# Mutating a minibinder against an anti-sigma factor antagonist

The starting design is an 82-residue, four-helix minibinder that sits against a largely helical surface of its target, an anti-sigma factor antagonist from Actinomycetes. All structures and binding changes here are computed predictions, not laboratory measurements.

Target sequence: MIEFTNETLANGVGVIRPVGRLNMVSAPHLGANIDALISDGTVRLVVDLAGTDFIDSSGLGALITGLKKTRQAGGDLRLANPTAQITAVLEMTNLNKVLQPVATVDGAY

Starting binder: SPDPSPRSIRRIRSALQRLAARTRARGGRVDEAEVDAVRRFIMAEFMKDGISRASAREIANRLIAWYLAGNGQETQDLLENQ

Computed backbone of the complex, before any changes:
């Protein structure tokens, strides 16, 4: 089961905070949150992974789809607060080179 | 929990890239013996770095699935098209 806590920072950056597992069941919900922010005009996004304890290929796919959509809208999608295990997965897939994971939400932009 | 070393990360990524490339060269047909060998290699690298067998197996399986689905090439394409 996954929950989302989201916010928009004073500088206009949209923050999406998944809590739980990013898998085949939850990945569409991440996509829907990204779509909603873009539709509202928020195109610089960060996915805060501090509460995310698992991510599989469906979750990674949703992040890549989100990256493509935000870039098409003139923005970007970045990651913050990955666990050590998720960091290693991002490095082994080269996704760290496209998603630019950083230690804190405030450091993402 | 212990982190994989930078050397293990490079070795694992290379093994996965080669597995994906060989599978693609066969028209996408998966060789299960080759997948098993790569899984064992990845797990051995993780376990040398102190990762538990259960976690190593889970991560190895996720990485293999990601690469066999063609996502390694798609990621490379994103990097080249920036």
């Amino acid at each position: 089961m996954i929950e989302f806590t989201n916010e928009t920072l004073a500088n206009g950056v949209g923050v999406i905070r998944p809590v739980g597992r990013l898998n085949m069941v939850s990945a569409p919900h991440l996509g829907a949150n990204i779509d909603a922010l873009i539709s509202d005009g928020t195109v610089r996004l960060v996915v805060d992974l501090a509460g995310t304890d698992f991510i599989d290929s469906s979750g990674l796919g949703a992040l890549i789809t989100g990256l493509k959509k935000t870039r098409q809208a003139g923005g970007d999608l970045r990651l913050a607060n990955p666990t050590a295990q998720i960091t290693a997965v991002l490095e082994m897939t080269n996704l760290n080179k496209v998603l630019q994971p950083v230690a804190t939400v405030d450091g993402a932009y | 929990s212990p982190d994989p070393s930078p050397r293990s990360i490079r070795r694992i990524r290379s093994a996965l890239q080669r597995l994906a490339a060989r599978t693609r060269a066969r028209g996408g047909r998966v060789d299960e013996a080759e997948v098993d060998a790569v899984r064992r290699f990845i797990m051995a690298e993780f376990m040398k770095d102190g990762i538990s067998r259960a976690s190593a197996r889970e991560i190895a399986n996720r990485l293999i699935a990601w690469y066999l689905a063609g996502n390694g090439q798609e990621t490379q394409d994103l990097l080249e098209n920036q």

The binder surrounds target Met92 with Pro4, Ile9, Ile12, Arg13, Phe46, Leu63 and Tyr67. On its third helix, Arg62 lies along target Phe54 to Asp56, and Trp66 meets the patch around target Leu60 and Leu95. From the fourth helix, Glu74 forms a salt bridge with target Lys68, while Leu79 rests against target Lys97 and Val98. This design is the first running best, and each mutant is made from the running best of the moment.

## 1. I9K, R62H, T75Y

The predicted verdict on I9K, R62H and T75Y together is strongly detrimental. Originally, Ile9 contacts target Glu91 and Met92, Arg62 hydrogen-bonds to the backbone of target Ile55, and Thr75 meets target Asn94 and Leu95. The mutant cannot be placed reliably. A charge beside the methionine could be the trouble, but the mutations are not separated.

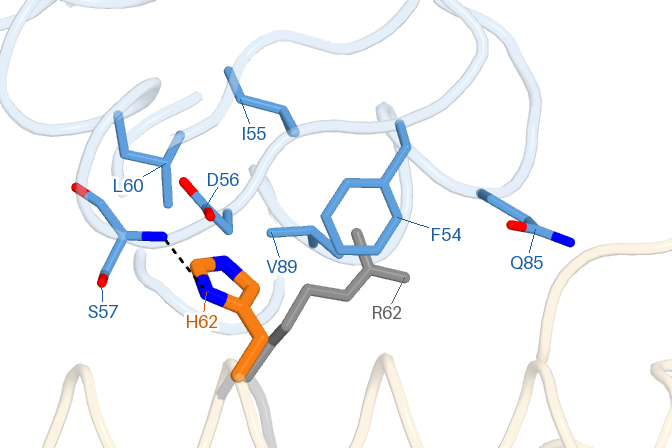
R62H near target Phe54, Ile55 and Asp56, with the old side chain gray, the new one orange and target residues blue. Only one of the repeated predictions is pictured each time, with dashes for its possible hydrogen bonds; some don't hold up in repeat predictions, and the text doesn't count them.

## 2. R13K, L78K

For predicted binding, R13K with L78K is very harmful. Arg13 normally hydrogen-bonds to the backbone of target Glu91, and Leu78 leans on target Ile64 and Lys68. No dependable arrangement emerges for the mutant. Lys13 may not reproduce the arginine's bond, and Lys78 would bring a like charge toward the target's lysine.

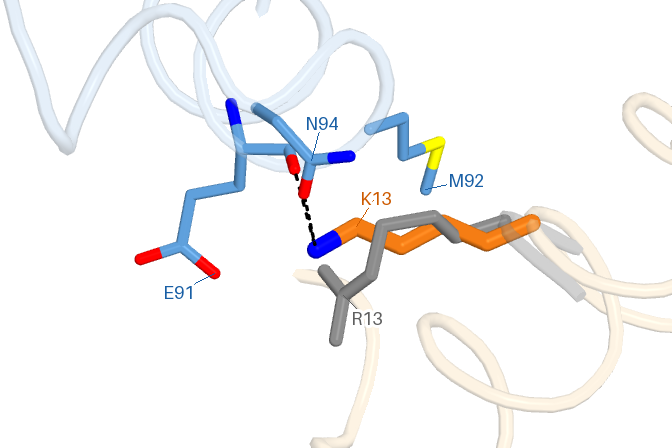
R13K beside target Glu91, Met92 and Asn94.

## 3. W66F

Relative to the running best, W66F makes the modelled interaction much stronger. Tryptophan touches target Ser57, Leu60, Gly61, Thr93 and Leu95. Phenylalanine keeps the leucines and threonine, gives up the serine and glycine, and reaches target Ile64. Binder Asn71 also meets that isoleucine as binder Leu78 leaves it.

The smaller, wholly nonpolar ring probably fits this hydrophobic patch more comfortably. As the only mutation, W66F earns the credit, and it is carried forward.

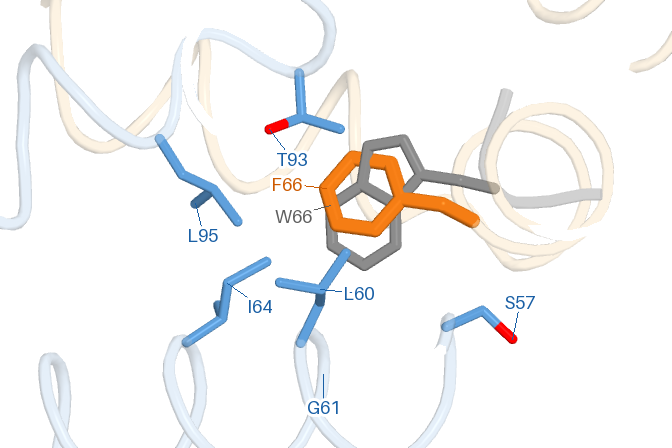
W66F among target Leu60, Ile64, Thr93 and Leu95.

## 4. Q17R, E74D

The binder bearing Q17R and E74D is predicted to stick far worse than the running best. Binder residue 17 only grazes target Asn94 in either form. Asp74 keeps the salt bridge to target Lys68 but lacks the glutamate's contact with target Ile64. Shorter reach may matter, though this modest change hardly explains so large a drop.

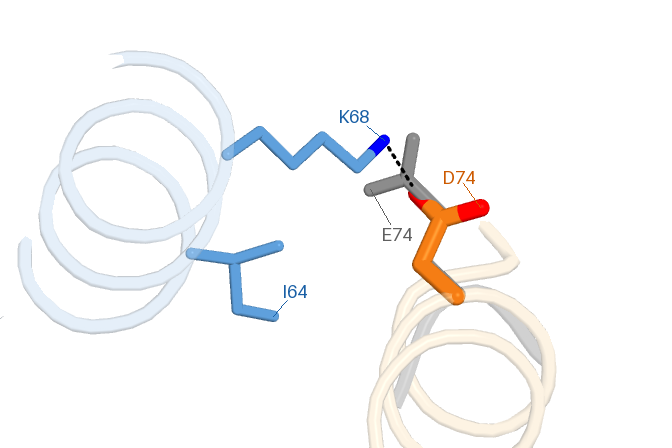
E74D next to target Ile64 and Lys68.

## 5. F66R

In the F66R mutant, computed recognition of the target is far poorer. The ring that lay against target Leu60, Ile64, Thr93 and Leu95 is gone, and the binder's position becomes uncertain. Burying a charged guanidinium group among these mostly nonpolar side chains would presumably strip it of water with little compensation.

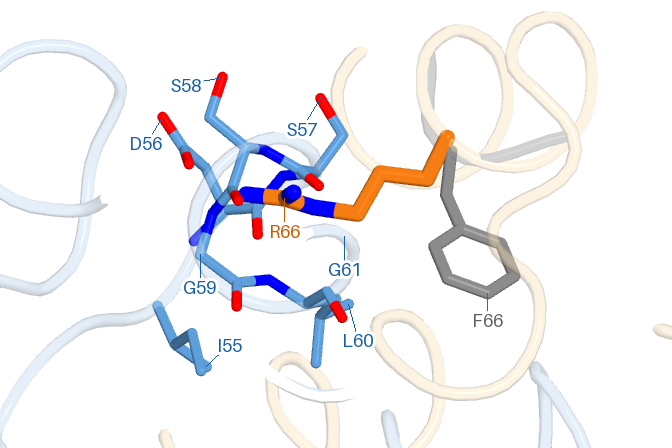
F66R laid onto the earlier design's pose, near target Asp56, Ser57 and Leu60.

## 6. R13L, E74Q, Q76L

The prediction for R13L, E74Q and Q76L comes out severely detrimental. Leu13 cannot make the arginine's hydrogen bond to the backbone of target Glu91, nor can neutral Gln74 form a salt bridge with target Lys68. Binder Gln76 has no lasting contact to lose. Without a trustworthy model of the complex, any of these mutations could be responsible.

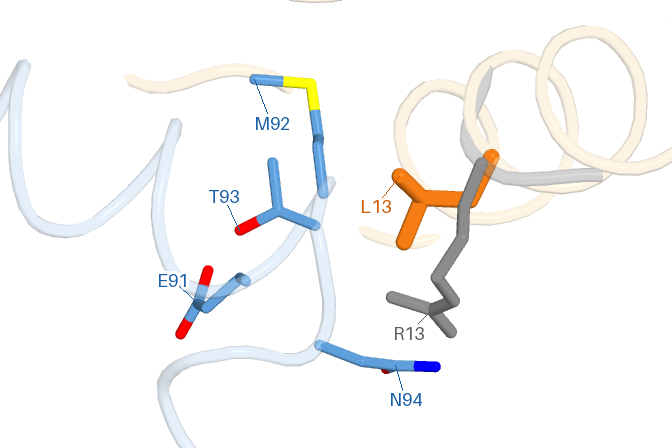
R13L overlaid on the earlier pose, beside target Glu91, Met92 and Asn94.

## 7. F66W, Y67D

For binding to the target, F66W with Y67D is expected to be highly damaging. The restored tryptophan misses target Ile64 and Leu95. Asp67 makes no stable contact, whereas the tyrosine hydrogen-bonds to the backbone of target Met92 and touches target Thr93. Since tryptophan already fared much worse than phenylalanine, the cost of Y67D itself is unclear.

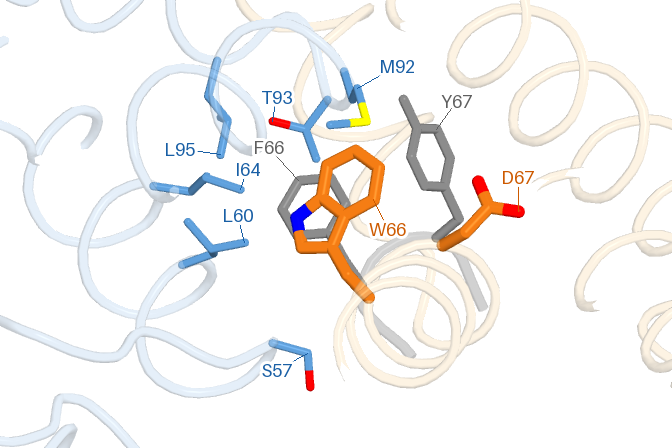
F66W and Y67D with target Leu60, Ile64, Met92 and Thr93.

## 8. I12F, I59Q, F66V

Compared with the running best, I12F, I59Q and F66V make the predicted interaction much weaker. Beforehand, Ile12 touches target Met92 and Ile59 touches target Gln85; afterwards, the contacts cannot be read with confidence. Val66 may be too short to cover the target's leucine patch, and Phe12 may crowd the methionine.

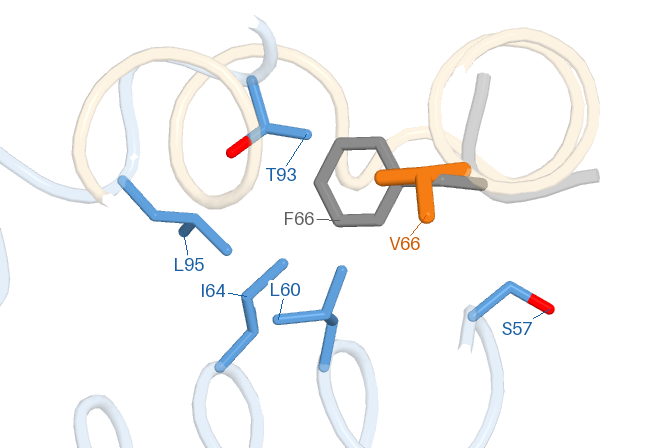
F66V superimposed on the earlier pose, facing target Leu60, Ile64 and Leu95.

## 9. F66E, L78W

With F66E and L78W, the binder is expected to hold the target far less well than the running best. No convincing placement is found. Glu66 would put a carboxylate on the hydrophobic patch, echoing the likely problem with arginine, although the bulk of Trp78 beside target Lys68 could contribute too.

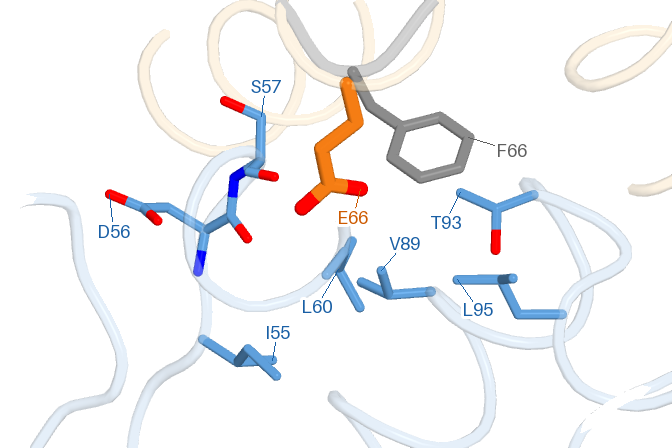
F66E set onto the earlier pose, near target Leu60, Thr93 and Leu95.

## 10. F66D, Y67A

Modelled recognition is much poorer in the F66D, Y67A mutant. Both neighbouring aromatic rings disappear, removing the cover for target Leu60 and Leu95 and the group that bonds to the backbone of target Met92. The new geometry is unresolved, but the result fits a need for nonpolar bulk here.

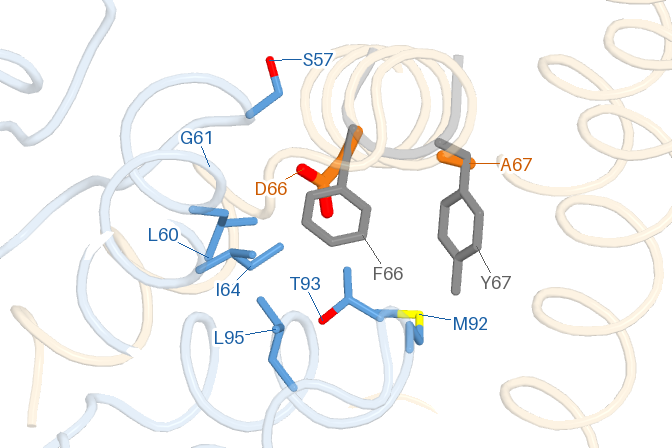
F66D and Y67A laid onto the earlier pose, with target Leu60, Met92, Thr93 and Leu95.

## 11. R62V, L78D, Q82W

The computed verdict on R62V, L78D and Q82W is heavily detrimental. Val62 still touches target Phe54 and Asp56 but loses the hydrogen bonds to target Ile55 and Gln85, and binder Arg13 slips off target Met92. Meanwhile, Asp78 gains a salt bridge to target Lys68, binder Glu58 gains one to target Arg21, and Trp82 settles against target Lys68 and Arg71. Apparently, new contacts need not repay what is lost.

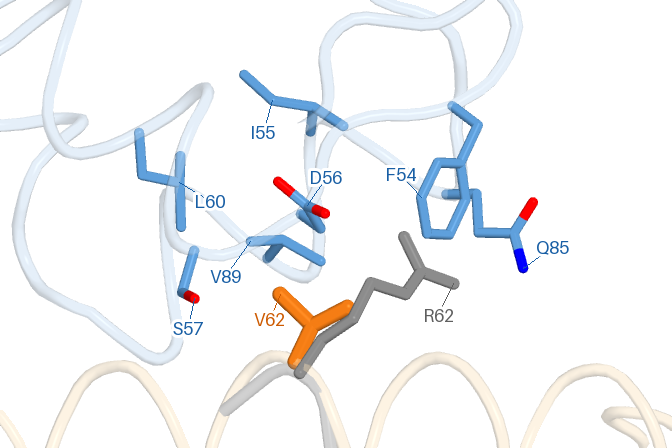
R62V near target Phe54, Ile55, Asp56 and Gln85.

## 12. I12D, Q82Y

For modelled binding, I12D with Q82Y is strongly unfavorable. Tyr82 lies against target Arg71, which the glutamine only brushes. Asp12 stays next to target Met92, but binder Ile9 loses that methionine and binder Pro4 leaves target Ala88. A plausible reading is that the carboxylate disturbs the methionine's greasy enclosure.

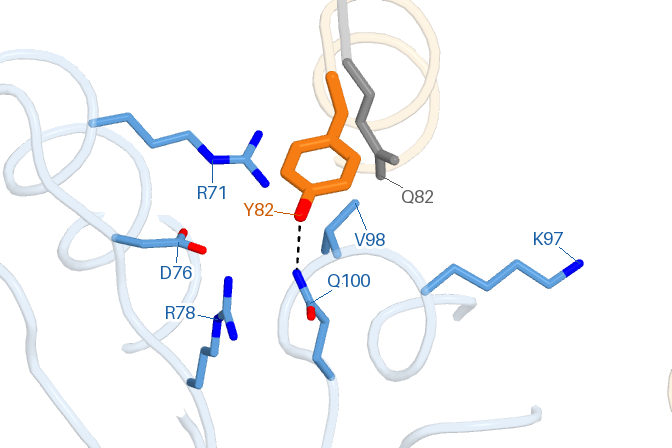
Q82Y beside target Arg71, Lys97 and Val98.

## 13. N71E, Q76L

Against the running best, N71E and Q76L greatly weaken the computed interaction. Asn71 sits against target Ile64, where a charge may be unwelcome, while Gln76 has no consistent partner on the target. The mutant's placement is too uncertain for contacts to settle the cause.

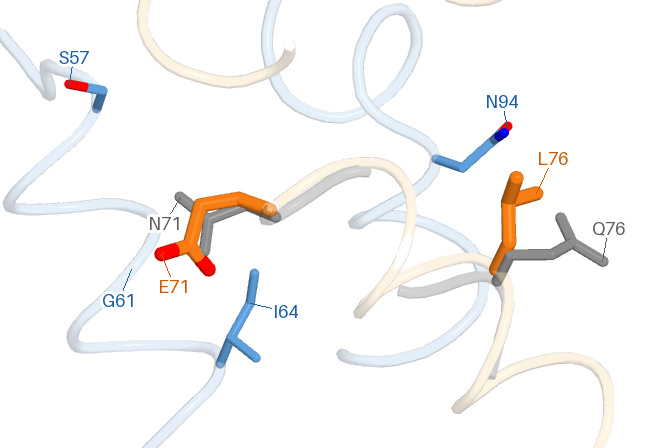
N71E and Q76L with target Ser57, Gly61, Ile64 and Asn94.

## 14. I59Q, L79I

The binder bearing I59Q and L79I is predicted to stick better than the running best. Gln59 gives up the contact with target Gln85, while Ile79 retains the leucine's partners, target Lys97 and Val98. Elsewhere in the binder, Ile9 reaches target Ala88, Gln82 hydrogen-bonds to target Arg71, and Arg62 loses its bond to target Gln85.

This suggests a subtle reseating, attributable to neither mutation alone. Both join W66F in the running best.

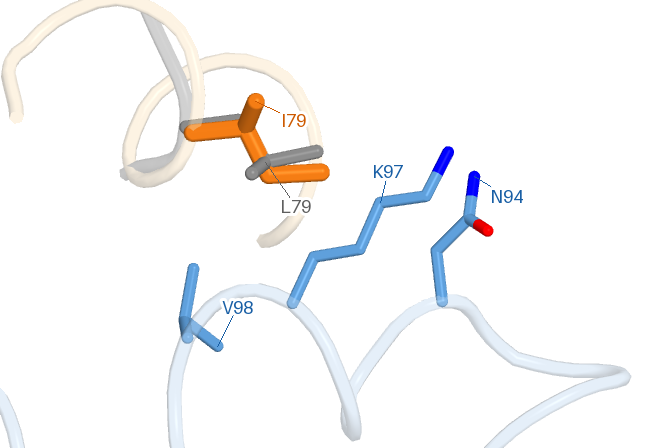
L79I next to target Asn94, Lys97 and Val98.

## 15. I9A, F46I, Q82E

In the I9A, F46I, Q82E mutant, predicted recognition is poorer. Ile9 spans target Ala88, Glu91 and Met92, whereas alanine scarcely reaches the methionine. Ile46 keeps its contact with target Met92, and Glu82 forms a salt bridge with target Arg71 but drops the bond to the backbone of target Lys97. Thinner packing around the methionine may outweigh the new charge pair.

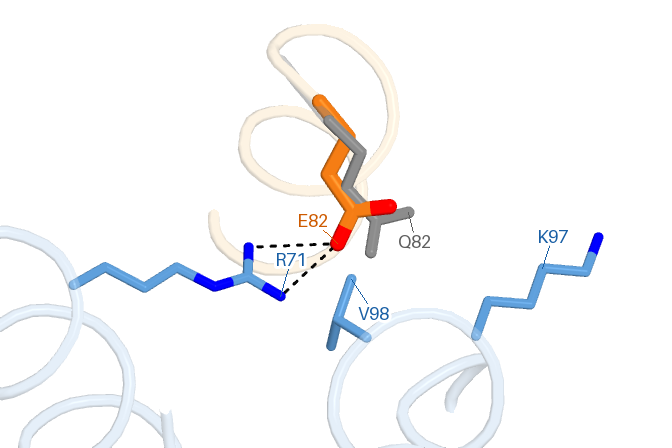
Q82E near target Arg71, Lys97 and Val98.

## 16. L63R

L63R comes out as detrimental in the prediction. Arginine preserves the leucine's contact with target Met92 and adds target Val89, while binder Phe66 picks up target Ser57. Contacts alone do not explain the decline; the likely cost is holding a charge between nonpolar side chains.

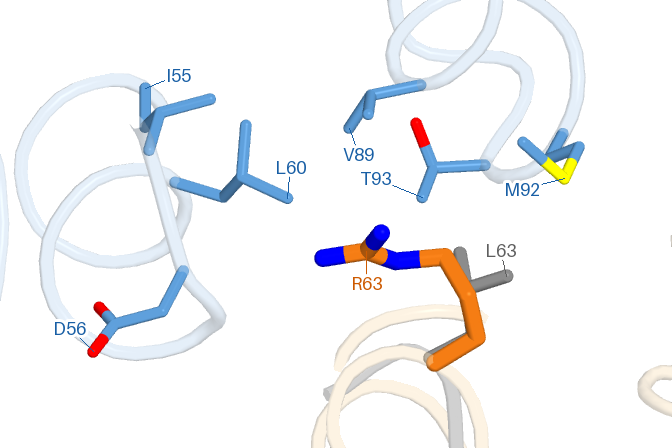
L63R among target Leu60, Val89, Met92 and Thr93.

## 17. D3V, R62A, N71G

For predicted binding, D3V, R62A and N71G together are beneficial. Val3 trades a hydrogen bond to target Gln85 for packing against target Ala84 and Gln85. Ala62 keeps target Asp56 but leaves target Phe54, and Gly71 only skims target Ile64. Binder Glu58 now meets that phenylalanine and pairs with target Arg21, and binder Gln59 reaches target Val89, although binder Gln82 loses its bond to target Arg71.

Smaller side chains may let the third helix settle more snugly, but no mutation is isolated. All three are kept.

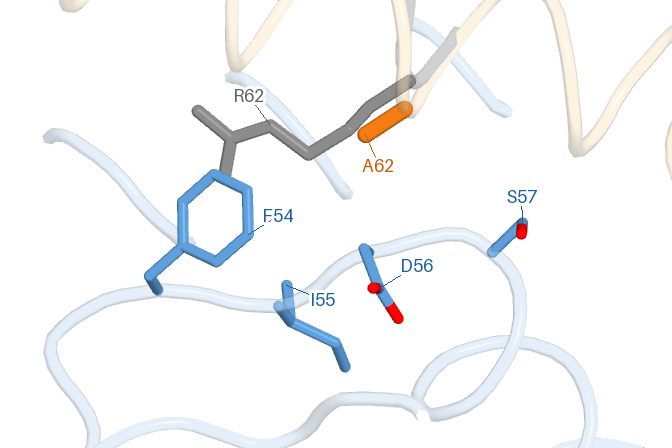
R62A beside target Phe54, Ile55, Asp56 and Ser57.

## What this target wants from a binder

The best design overall carries D3V, I59Q, R62A, W66F, N71G and L79I. Its interface is confidently modelled, and it is predicted to bind far better than the start.

Final binder: SPVPSPRSIRRIRSALQRLAARTRARGGRVDEAEVDAVRRFIMAEFMKDGISRASAREQANALIAFYLAGGGQETQDLIENQ

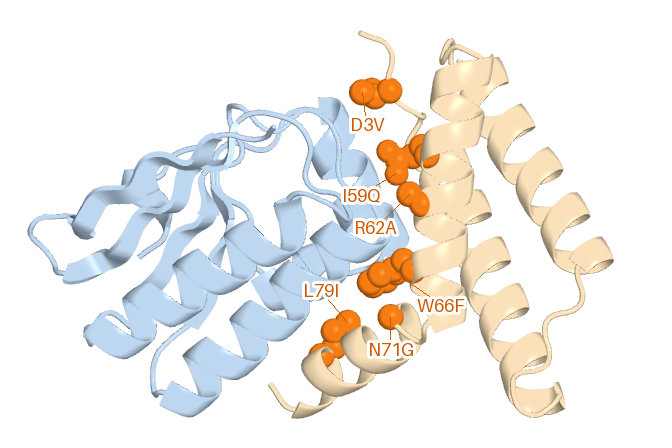
The final complex, with the target pale blue, the binder pale orange and side chains that differ from the start as orange spheres.

Most clearly, the predictions favor phenylalanine at binder position 66, against target Leu60, Ile64, Thr93 and Leu95. Tryptophan and arginine are each much worse, as are combinations containing valine, glutamate or aspartate. They also favor a nonpolar enclosure for target Met92, built from binder Ile9, Ile12, Phe46 and Leu63, with binder Arg13 and Tyr67 hydrogen-bonding to the adjacent target backbone.

At the edges, the evidence comes from combined mutations and is less certain. The favored design pairs Glu58 with target Arg21 and Glu74 with target Lys68, and sets Val3 against target Ala84, Gln59 against target Val89 and Ile79 against target Val98. It retains Leu78 and has small residues at 62 and 71.

The predictions argue against putting charges into either hydrophobic site, trimming the side chains around target Met92, or giving up established packing for an extra salt bridge.